# A nanobody interface on a Pelosinus DUF721 protein

The surface that the nanobody (VHH) covers on this DUF721 domain-containing protein from Pelosinus consists of β-strands and an adjacent helix. The strands present a hydrophobic patch bordered by arginines.

Target sequence: MDMLKWEPFTPLVERIEQESPELLAGLYALKEQMLPAEFEKYINSLIRVRKANGMLLLITKKEMYRSIIESRFVPLIRSSFGVDRVQIISQP

Starting nanobody: QLQLVESGGGLVQAGGSMRLSCAASGSINIPNMGWHRQAPGKQRELVAAIFDEEIFYDDSVKGRFTISRDNTKNTVYLQMNSLKVEDTAVYYCARYGTGPGLGNYWGQGTQVTVSS

Here is the predicted structure of the unmutated complex.
Amino acid sequence: MDMLKWEPFTPLVERIEQESPELLAGLYALKEQMLPAEFEKYINSLIRVRKANGMLLLITKKEMYRSIIESRFVPLIRSSFGVDRVQIISQP
Amino acid sequence: QLQLVESGGGLVQAGGSMRLSCAASGSINIPNMGWHRQAPGKQRELVAAIFDEEIFYDDSVKGRFTISRDNTKNTVYLQMNSLKVEDTAVYYCARYGTGPGLGNYWGQGTQVTVSS
Repeated sequence: MDMLKWEPFTPLVERIEQESPELLAGLYALKEQMLPAEFEKYINSLIRVRKANGMLLLITKKEMYRSIIESRFVPLIRSSFGVDRVQIISQP
Repeated sequence: QLQLVESGGGLVQAGGSMRLSCAASGSINIPNMGWHRQAPGKQRELVAAIFDEEIFYDDSVKGRFTISRDNTKNTVYLQMNSLKVEDTAVYYCARYGTGPGLGNYWGQGTQVTVSS
């Protein structure tokens, strides 16, 4: 019987709690306002979420996710995190 | 077609300084640029970025590295001070895509090796 190692992915909430706990309130606000499947696909898949001087930086793994987040979710992200600007980049 | 060429890497002793350059050709401007690095056996990670007038630093380099942009030369710089062995990596310049259909452009990378 092959013992599979526990899956390596960590929910974004846990990663933010470790790295940037000041962003947790915004993340929970966003989660409450998105369809669960869309939150899972586009937000929980983010590699990093960081904030500097009123700008929120999101790093996603796919170009298509960057484009979709930019077109559909930026206003909601901006309001949920209380930031002036949201910047998304892809890092495959 | 946009091309990015990094330069300035090499061998430097811990505590030393080095300046990397990234020259962009084939574009009118470079509003969204950054530096990423990849150490042996690790995933590529963001080091510093400029998004229009906003500058971002990874916590590991904040206070030691400075990103800057010279729009007249279409060039982005990374000034690296107080270098540590942990900064050893291949450093890549990026021009980030925005809007539908534009992906990132990456340079070929420049090796930075910090010896103790």

All structures and binding effects described here are computed, not measured. Numbering is sequential along each chain, with no antibody scheme applied. Each step modifies the baseline, meaning the best design so far.

## CDR2 on the strands

Step 1 combines E54D, I55L and F56L. Binder Glu54 rests on target Met55, Ile55 grazes target Ala52, and Phe56 lies against target Arg50 and Leu57. Predicted affinity is about the same, so the baseline stands. The replacements keep these contacts, and Asp54 adds a salt bridge to target Arg85. Binder Asp58 loses its bridge to target Arg50, which may cancel the gain.

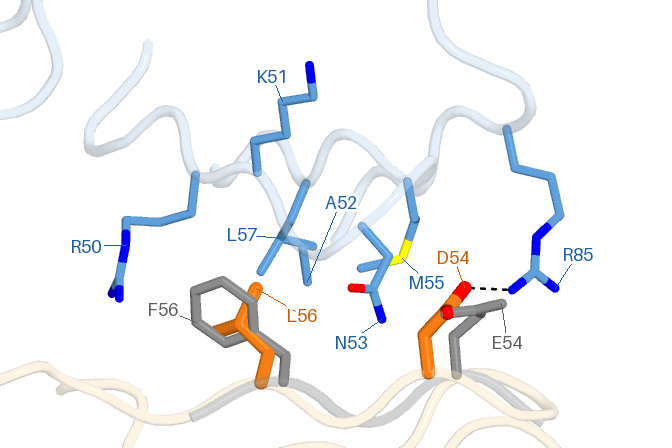
F56L and E54D near target Arg50, Met55, Leu57 and Arg85, with old side chains gray, new ones orange and target residues blue. Throughout, dashed lines are the polar contacts of just the one model drawn; the text follows the consensus of the predictions, so the two can differ.

## CDR3 between helix and strand

Step 2, L102E, changes a leucine that makes a backbone hydrogen bond to target Arg66. Predicted affinity is higher, and the variant becomes the baseline. Glu102 keeps that bond, while binder Gly101 gains one to target Ser67 and binder Gly99 loses one to target Glu70. An acidic side chain may suit the neighborhood of Arg66 better than leucine, although no salt bridge appears.

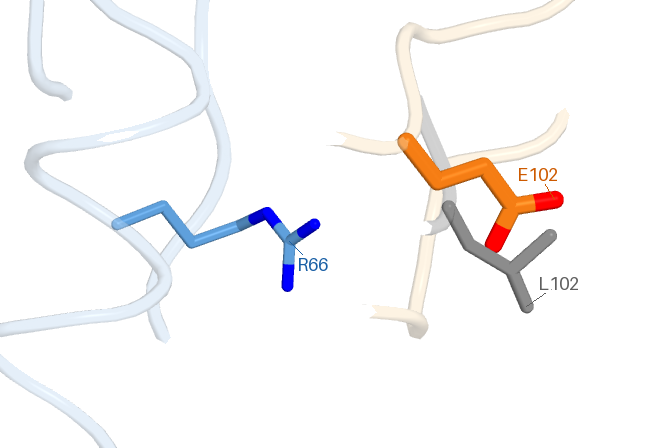
L102E beside target Arg66.

In step 3, P100N replaces a proline that only brushes target Ser67. The variant has lower predicted affinity. Asn100 finds no stable partner, and binder Gly99 and Gly101 lose their backbone bonds to target Arg66 and Ser67, suggesting that the loop shifts on the helix.

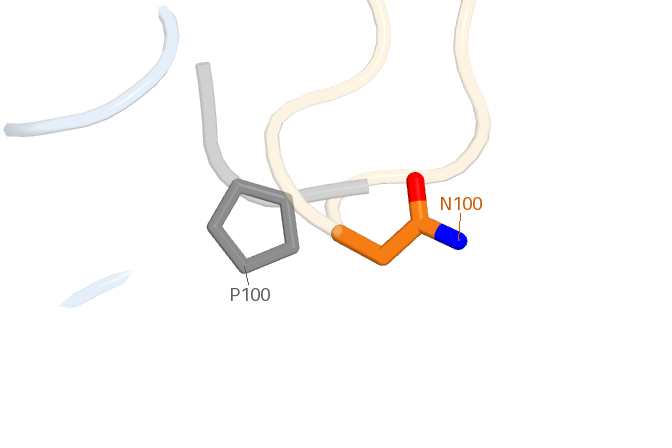
P100N, with the old binder superimposed on the new pose and no target residue near enough to draw.

Step 4, Y96G, removes a ring that sits on target Ile89. Predicted affinity is far lower, and the complex cannot be modelled reliably. The likely cost is leaving this hydrophobic residue uncovered, with no other side chain to take over.

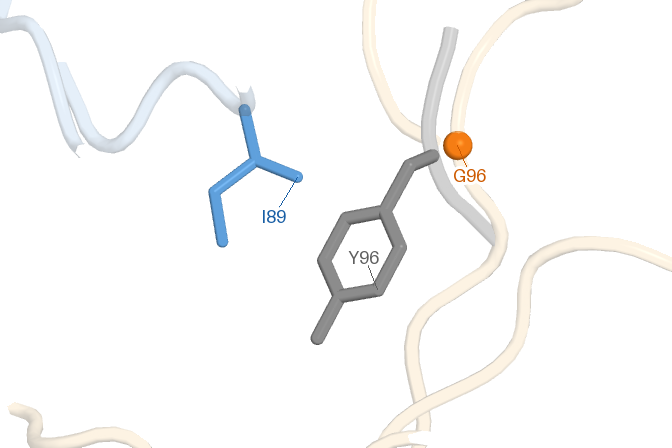
Y96G and target Ile89, with the variant superimposed on the earlier pose.

Step 5 introduces N104T where the asparagine hydrogen-bonds to the backbone of target Ser90. Predicted affinity hardly moves, and the baseline is retained. Thr104 only skims target Glu63 and Ser90. Gains elsewhere, including binder Leu46 against target Ile89, may offset the lost bonding.

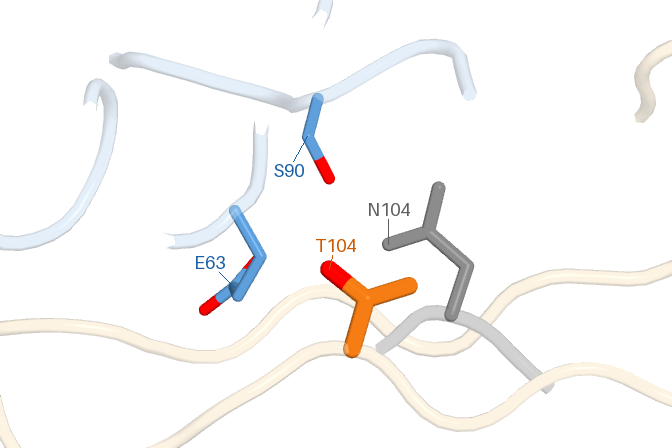
N104T near target Glu63 and Ser90.

Step 6 changes the same Ser90-bonded asparagine through N104D. Here predicted affinity is lower. Asp104 hydrogen-bonds to target Ser90 and Glu63 and forms a salt bridge with target Arg66, but it also presses its negative charge close to that of Glu63. Repulsion plausibly outweighs the added bonds.

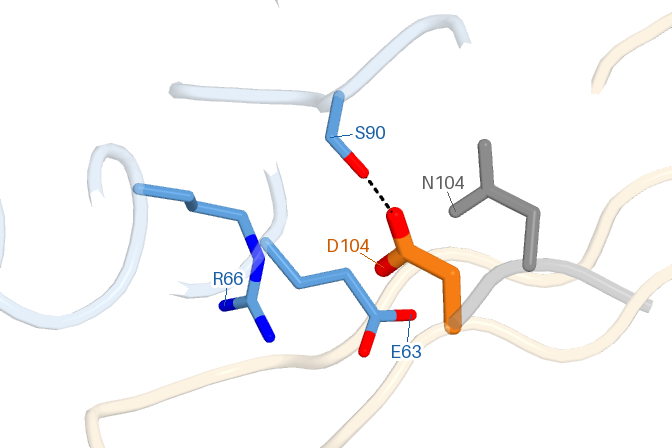
N104D among target Glu63, Arg66 and Ser90.

## The hydrophobic patch and its edges

Step 7 brings together F51V, E102G and N104T. Binder Phe51 covers target Met55, Leu57, Gln87 and Ile89 and makes a backbone bond to target Arg85. Binder Glu102 and Asn104 bond to target Arg66 and Ser90, respectively. With higher predicted affinity, all three substitutions are carried forward. Val51 touches only Met55 and Gln87, Gly102 and Thr104 preserve their predecessors' bonds, and binder Asn32 gains a hydrogen bond to target Gln87. The smaller valine may let the loops settle closer, but this step does not separate the contributions.

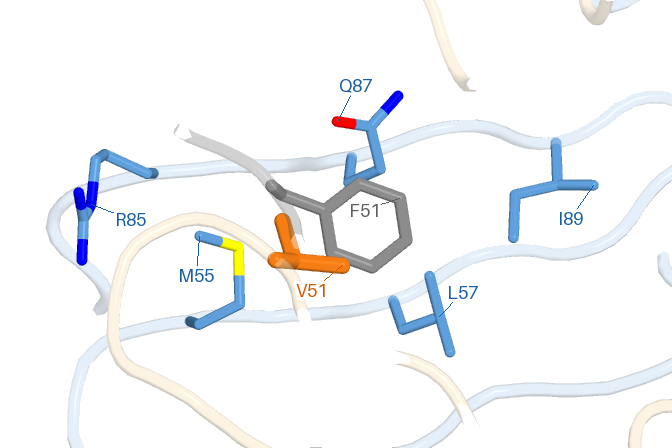
F51V over target Met55, Leu57, Gln87 and Ile89.

Step 8 applies N32Y, E54T and Y96G. Binder Asn32 bonds to target Gln87, Glu54 contacts target Ala52, Asn53 and Met55, and Tyr96 rests on target Gln87 and Ile89. Predicted affinity is higher, making this the new baseline. Tyr32 spreads across target Leu57, Gln87 and Ile89, Thr54 stays on Ala52 and Met55, and Gly96 makes little contact. Binder Thr104 now also reaches Ile89. The CDR1 tyrosine appears to take over from the CDR3 ring, which would explain why Y96G is tolerated here but not in step 4.

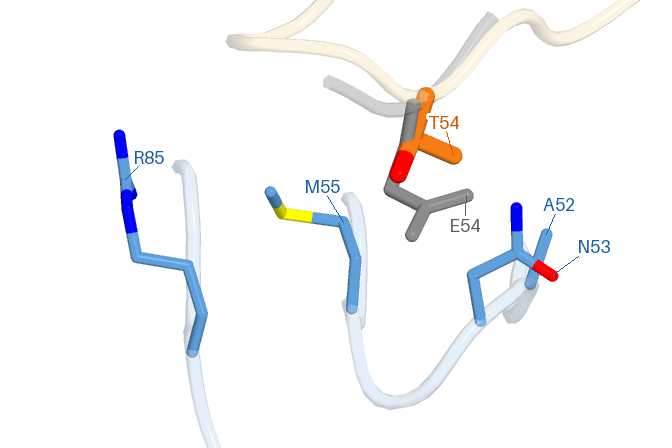
E54T near target Ala52, Asn53 and Met55.

Step 9 comprises T54W, F56I and T104Y. Binder Thr54 and Phe56 share target Ala52 and Met55, with Phe56 extending to target Arg50, Lys51 and Leu57. Binder Thr104 touches target Ile89 and bonds to Ser90. The result is far lower predicted affinity, with no dependable binding geometry. Large rings may not fit the two threonine sites, though losing the Phe56 ring could also contribute.

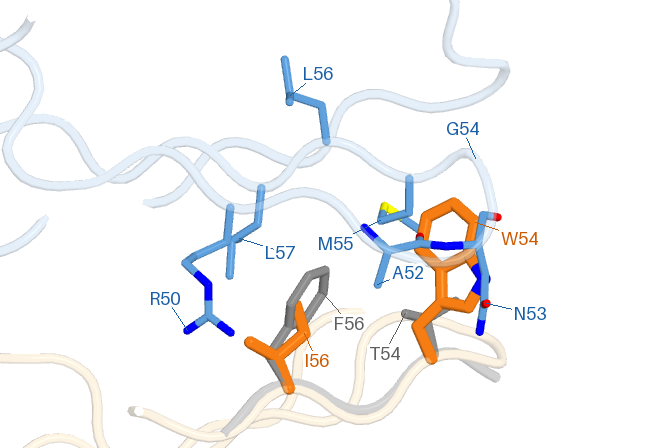
F56I and T54W near target Arg50, Ala52, Met55 and Leu57, with the variant placed on the earlier pose.

In step 10, G96L adds a side chain where glycine lightly contacts target Gln87 and Ile89. Predicted affinity is much lower. Leu96 gains no substantial packing, and target Gln87 loses both its contact with binder Tyr32 and its backbone bond with binder Gly97. Leucine probably crowds the tyrosine or distorts the loop.

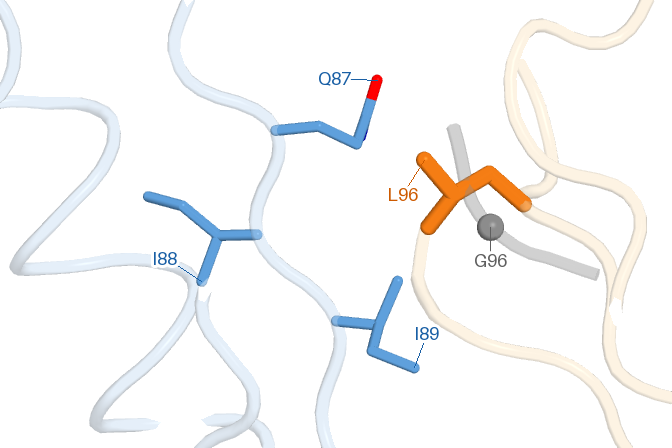
G96L beside target Gln87, Ile88 and Ile89.

Step 11 makes G96S, T98R and G99N. Binder Gly96 grazes target Gln87 and Ile89, Thr98 grazes target Glu70, Arg85 and Gln87, and Gly99 forms backbone bonds to target Arg66 and Glu70. Together they give lower predicted affinity. The new residues make only glancing contacts, and both position 99 and binder Pro100 lose their bonds to the helix. The loop may need glycine's flexibility, although no single substitution is isolated.

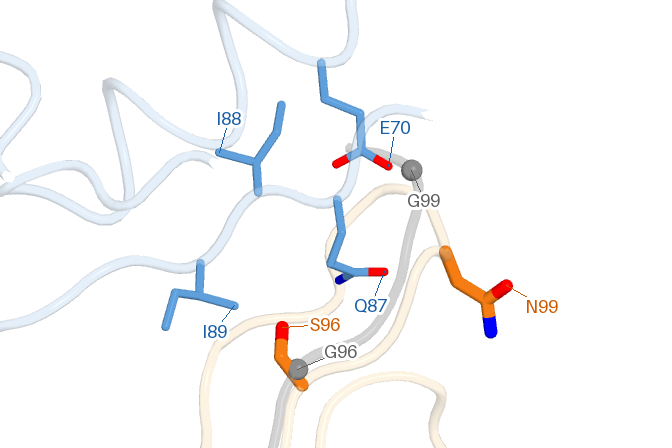
G99N and G96S near target Glu70, Gln87 and Ile89.

Step 12, V51F, restores the original ring where valine touches target Met55 and Gln87. Predicted affinity is lower. Phe51 additionally reaches target Arg85 and Val86, but binder Gly99 and Pro100 lose backbone bonds to the helix. Valine is thus preferred in this background, perhaps because extra bulk tilts the binder.

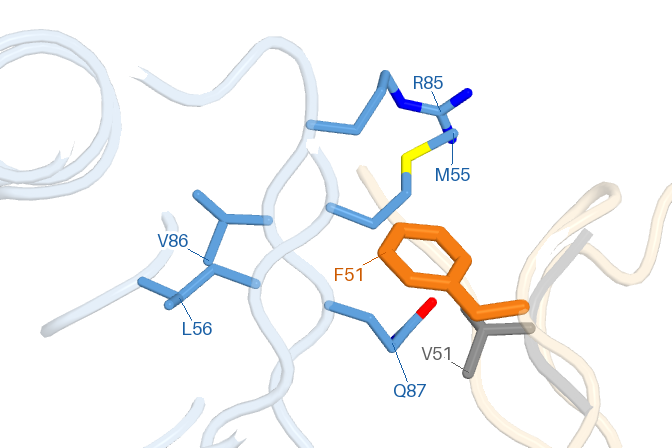
V51F against target Met55, Arg85, Val86 and Gln87.

Step 13, T104L, replaces a threonine that contacts target Ile89 and hydrogen-bonds to Ser90. This lowers predicted affinity. Leu104 keeps the packing but not the bonds, and binder Tyr32 and Gly97 lose contacts with target Gln87. Since step 5 tolerates losing a Ser90 bond, leucine's bulk probably matters too.

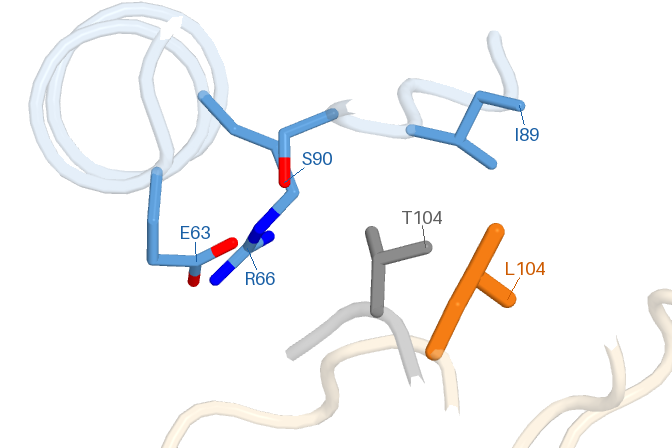
T104L near target Glu63, Arg66, Ile89 and Ser90.

Step 14 joins Y32D, G102Y and T104S. Binder Tyr32 covers target Leu57, Gln87 and Ile89, Gly102 bonds to target Arg66, and Thr104 engages target Ile89 and Ser90. Predicted affinity is far lower, and the binder's placement becomes uncertain. Exchanging a ring for a charge over the hydrophobic patch is a plausible cause, but the other substitutions may share responsibility.

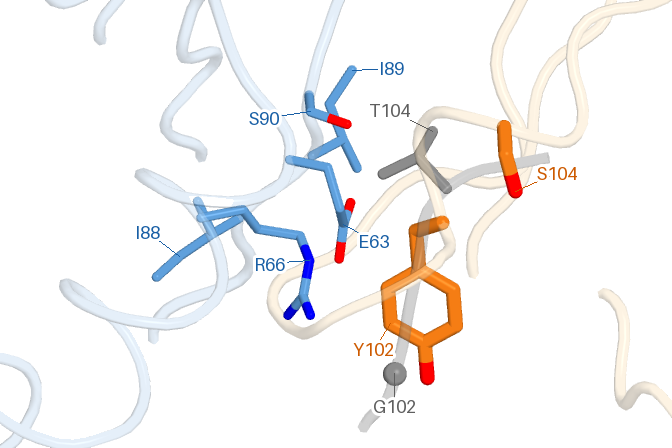
T104S and G102Y near target Glu63, Arg66, Ile89 and Ser90, with the variant overlaid on the earlier pose.

## The helix-facing turn and the CDR2 flank

In step 15, P100R replaces a proline that now makes backbone bonds to target Arg66 and Ser67 and rests on Ser71. Predicted affinity is essentially unchanged, and proline stays. Arg100 has no persistent target contact, so the contacts do not explain why it is tolerated.

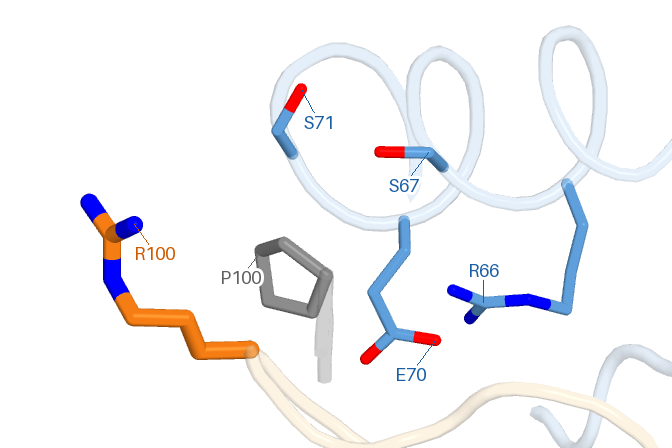
P100R near target Arg66, Ser67, Glu70 and Ser71.

Step 16 combines F56E, T98S and P100D. Binder Phe56 lies across target Arg50, Lys51, Ala52, Met55 and Leu57, Thr98 skims target Glu70, Arg85 and Gln87, and Pro100 sits on the helix. Far lower predicted affinity follows. Glu56 trades broad packing for a salt bridge to Arg50, Ser98 remains marginal, and Asp100 has no steady partner. The salt bridge probably cannot repay the lost ring, and changes in the turn may add to the cost.

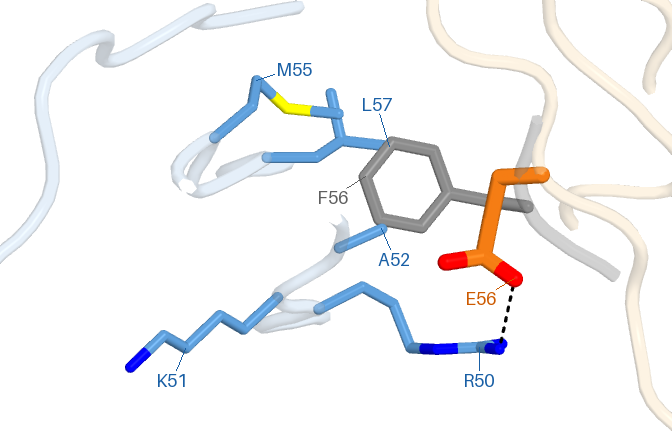
F56E over target Arg50, Lys51, Ala52, Met55 and Leu57.

Step 17 applies Y57H, G99V and G102P. Each original binder residue makes backbone bonds: Tyr57 to target Arg50, Gly99 to target Arg66 and Glu70, and Gly102 to target Arg66. Predicted affinity is lower than the baseline's. His57 keeps its bond, whereas Val99, Pro102 and the unchanged Pro100 lose hold of the helix. Valine and proline likely restrict backbone shapes that glycine allows.

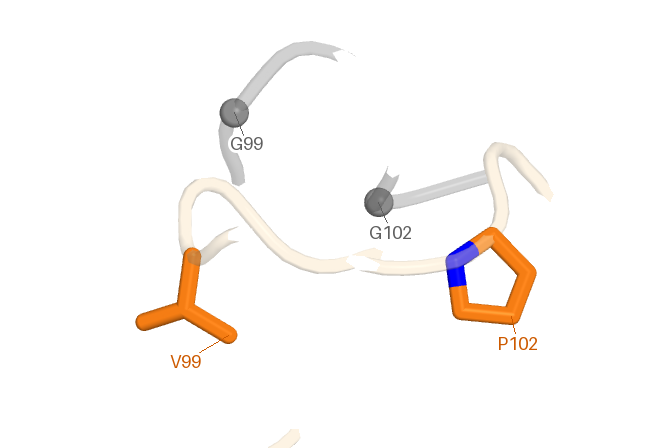
G99V and G102P, with the old binder overlaid on the new pose and no target residue close enough to show.

## The whole interface

The best design comes from step 8, with a confidently modelled interface and far higher predicted affinity than the start. Its net substitutions are N32Y, F51V, E54T, Y96G, L102G and N104T.

Final nanobody: QLQLVESGGGLVQAGGSMRLSCAASGSINIPYMGWHRQAPGKQRELVAAIVDETIFYDDSVKGRFTISRDNTKNTVYLQMNSLKVEDTAVYYCARGGTGPGGGTYWGQGTQVTVSS

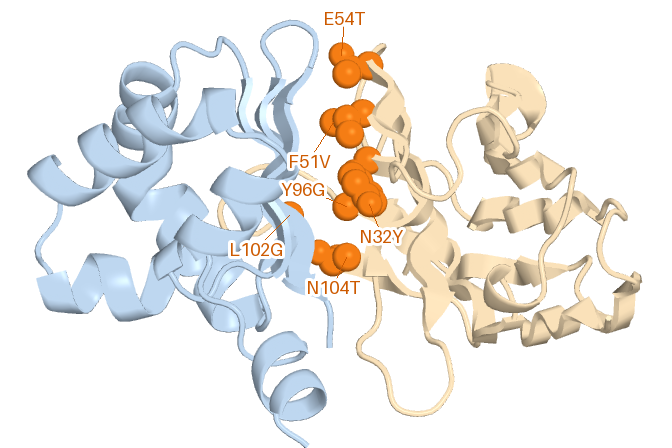
The final complex, with the target pale blue, the binder pale orange and side chains that differ from the start as orange spheres.

The predictions favor aromatic cover of target Met55, Leu57 and Ile89, supplied by binder Tyr32 and Phe56, with compact Val51 and Thr54 alongside. Once Tyr32 is present, glycine suits binder position 96. A small, neutral hydrogen-bonding residue suits binder position 104, beside target Ser90. At the rim, binder Asp52 and Asp58 pair with target Arg85 and Arg48, while framework His36, Arg44 and Trp106 hold target Gln91.

The helix is engaged mainly through backbone bonds from binder Gly99, Pro100 and Gly102, although position 100 tolerates arginine. The predictions disfavor stiffening this turn, adding bulk at binder positions 51, 96 or 104, placing an acid against target Glu63, and removing a ring from the hydrophobic patch unless another takes its place.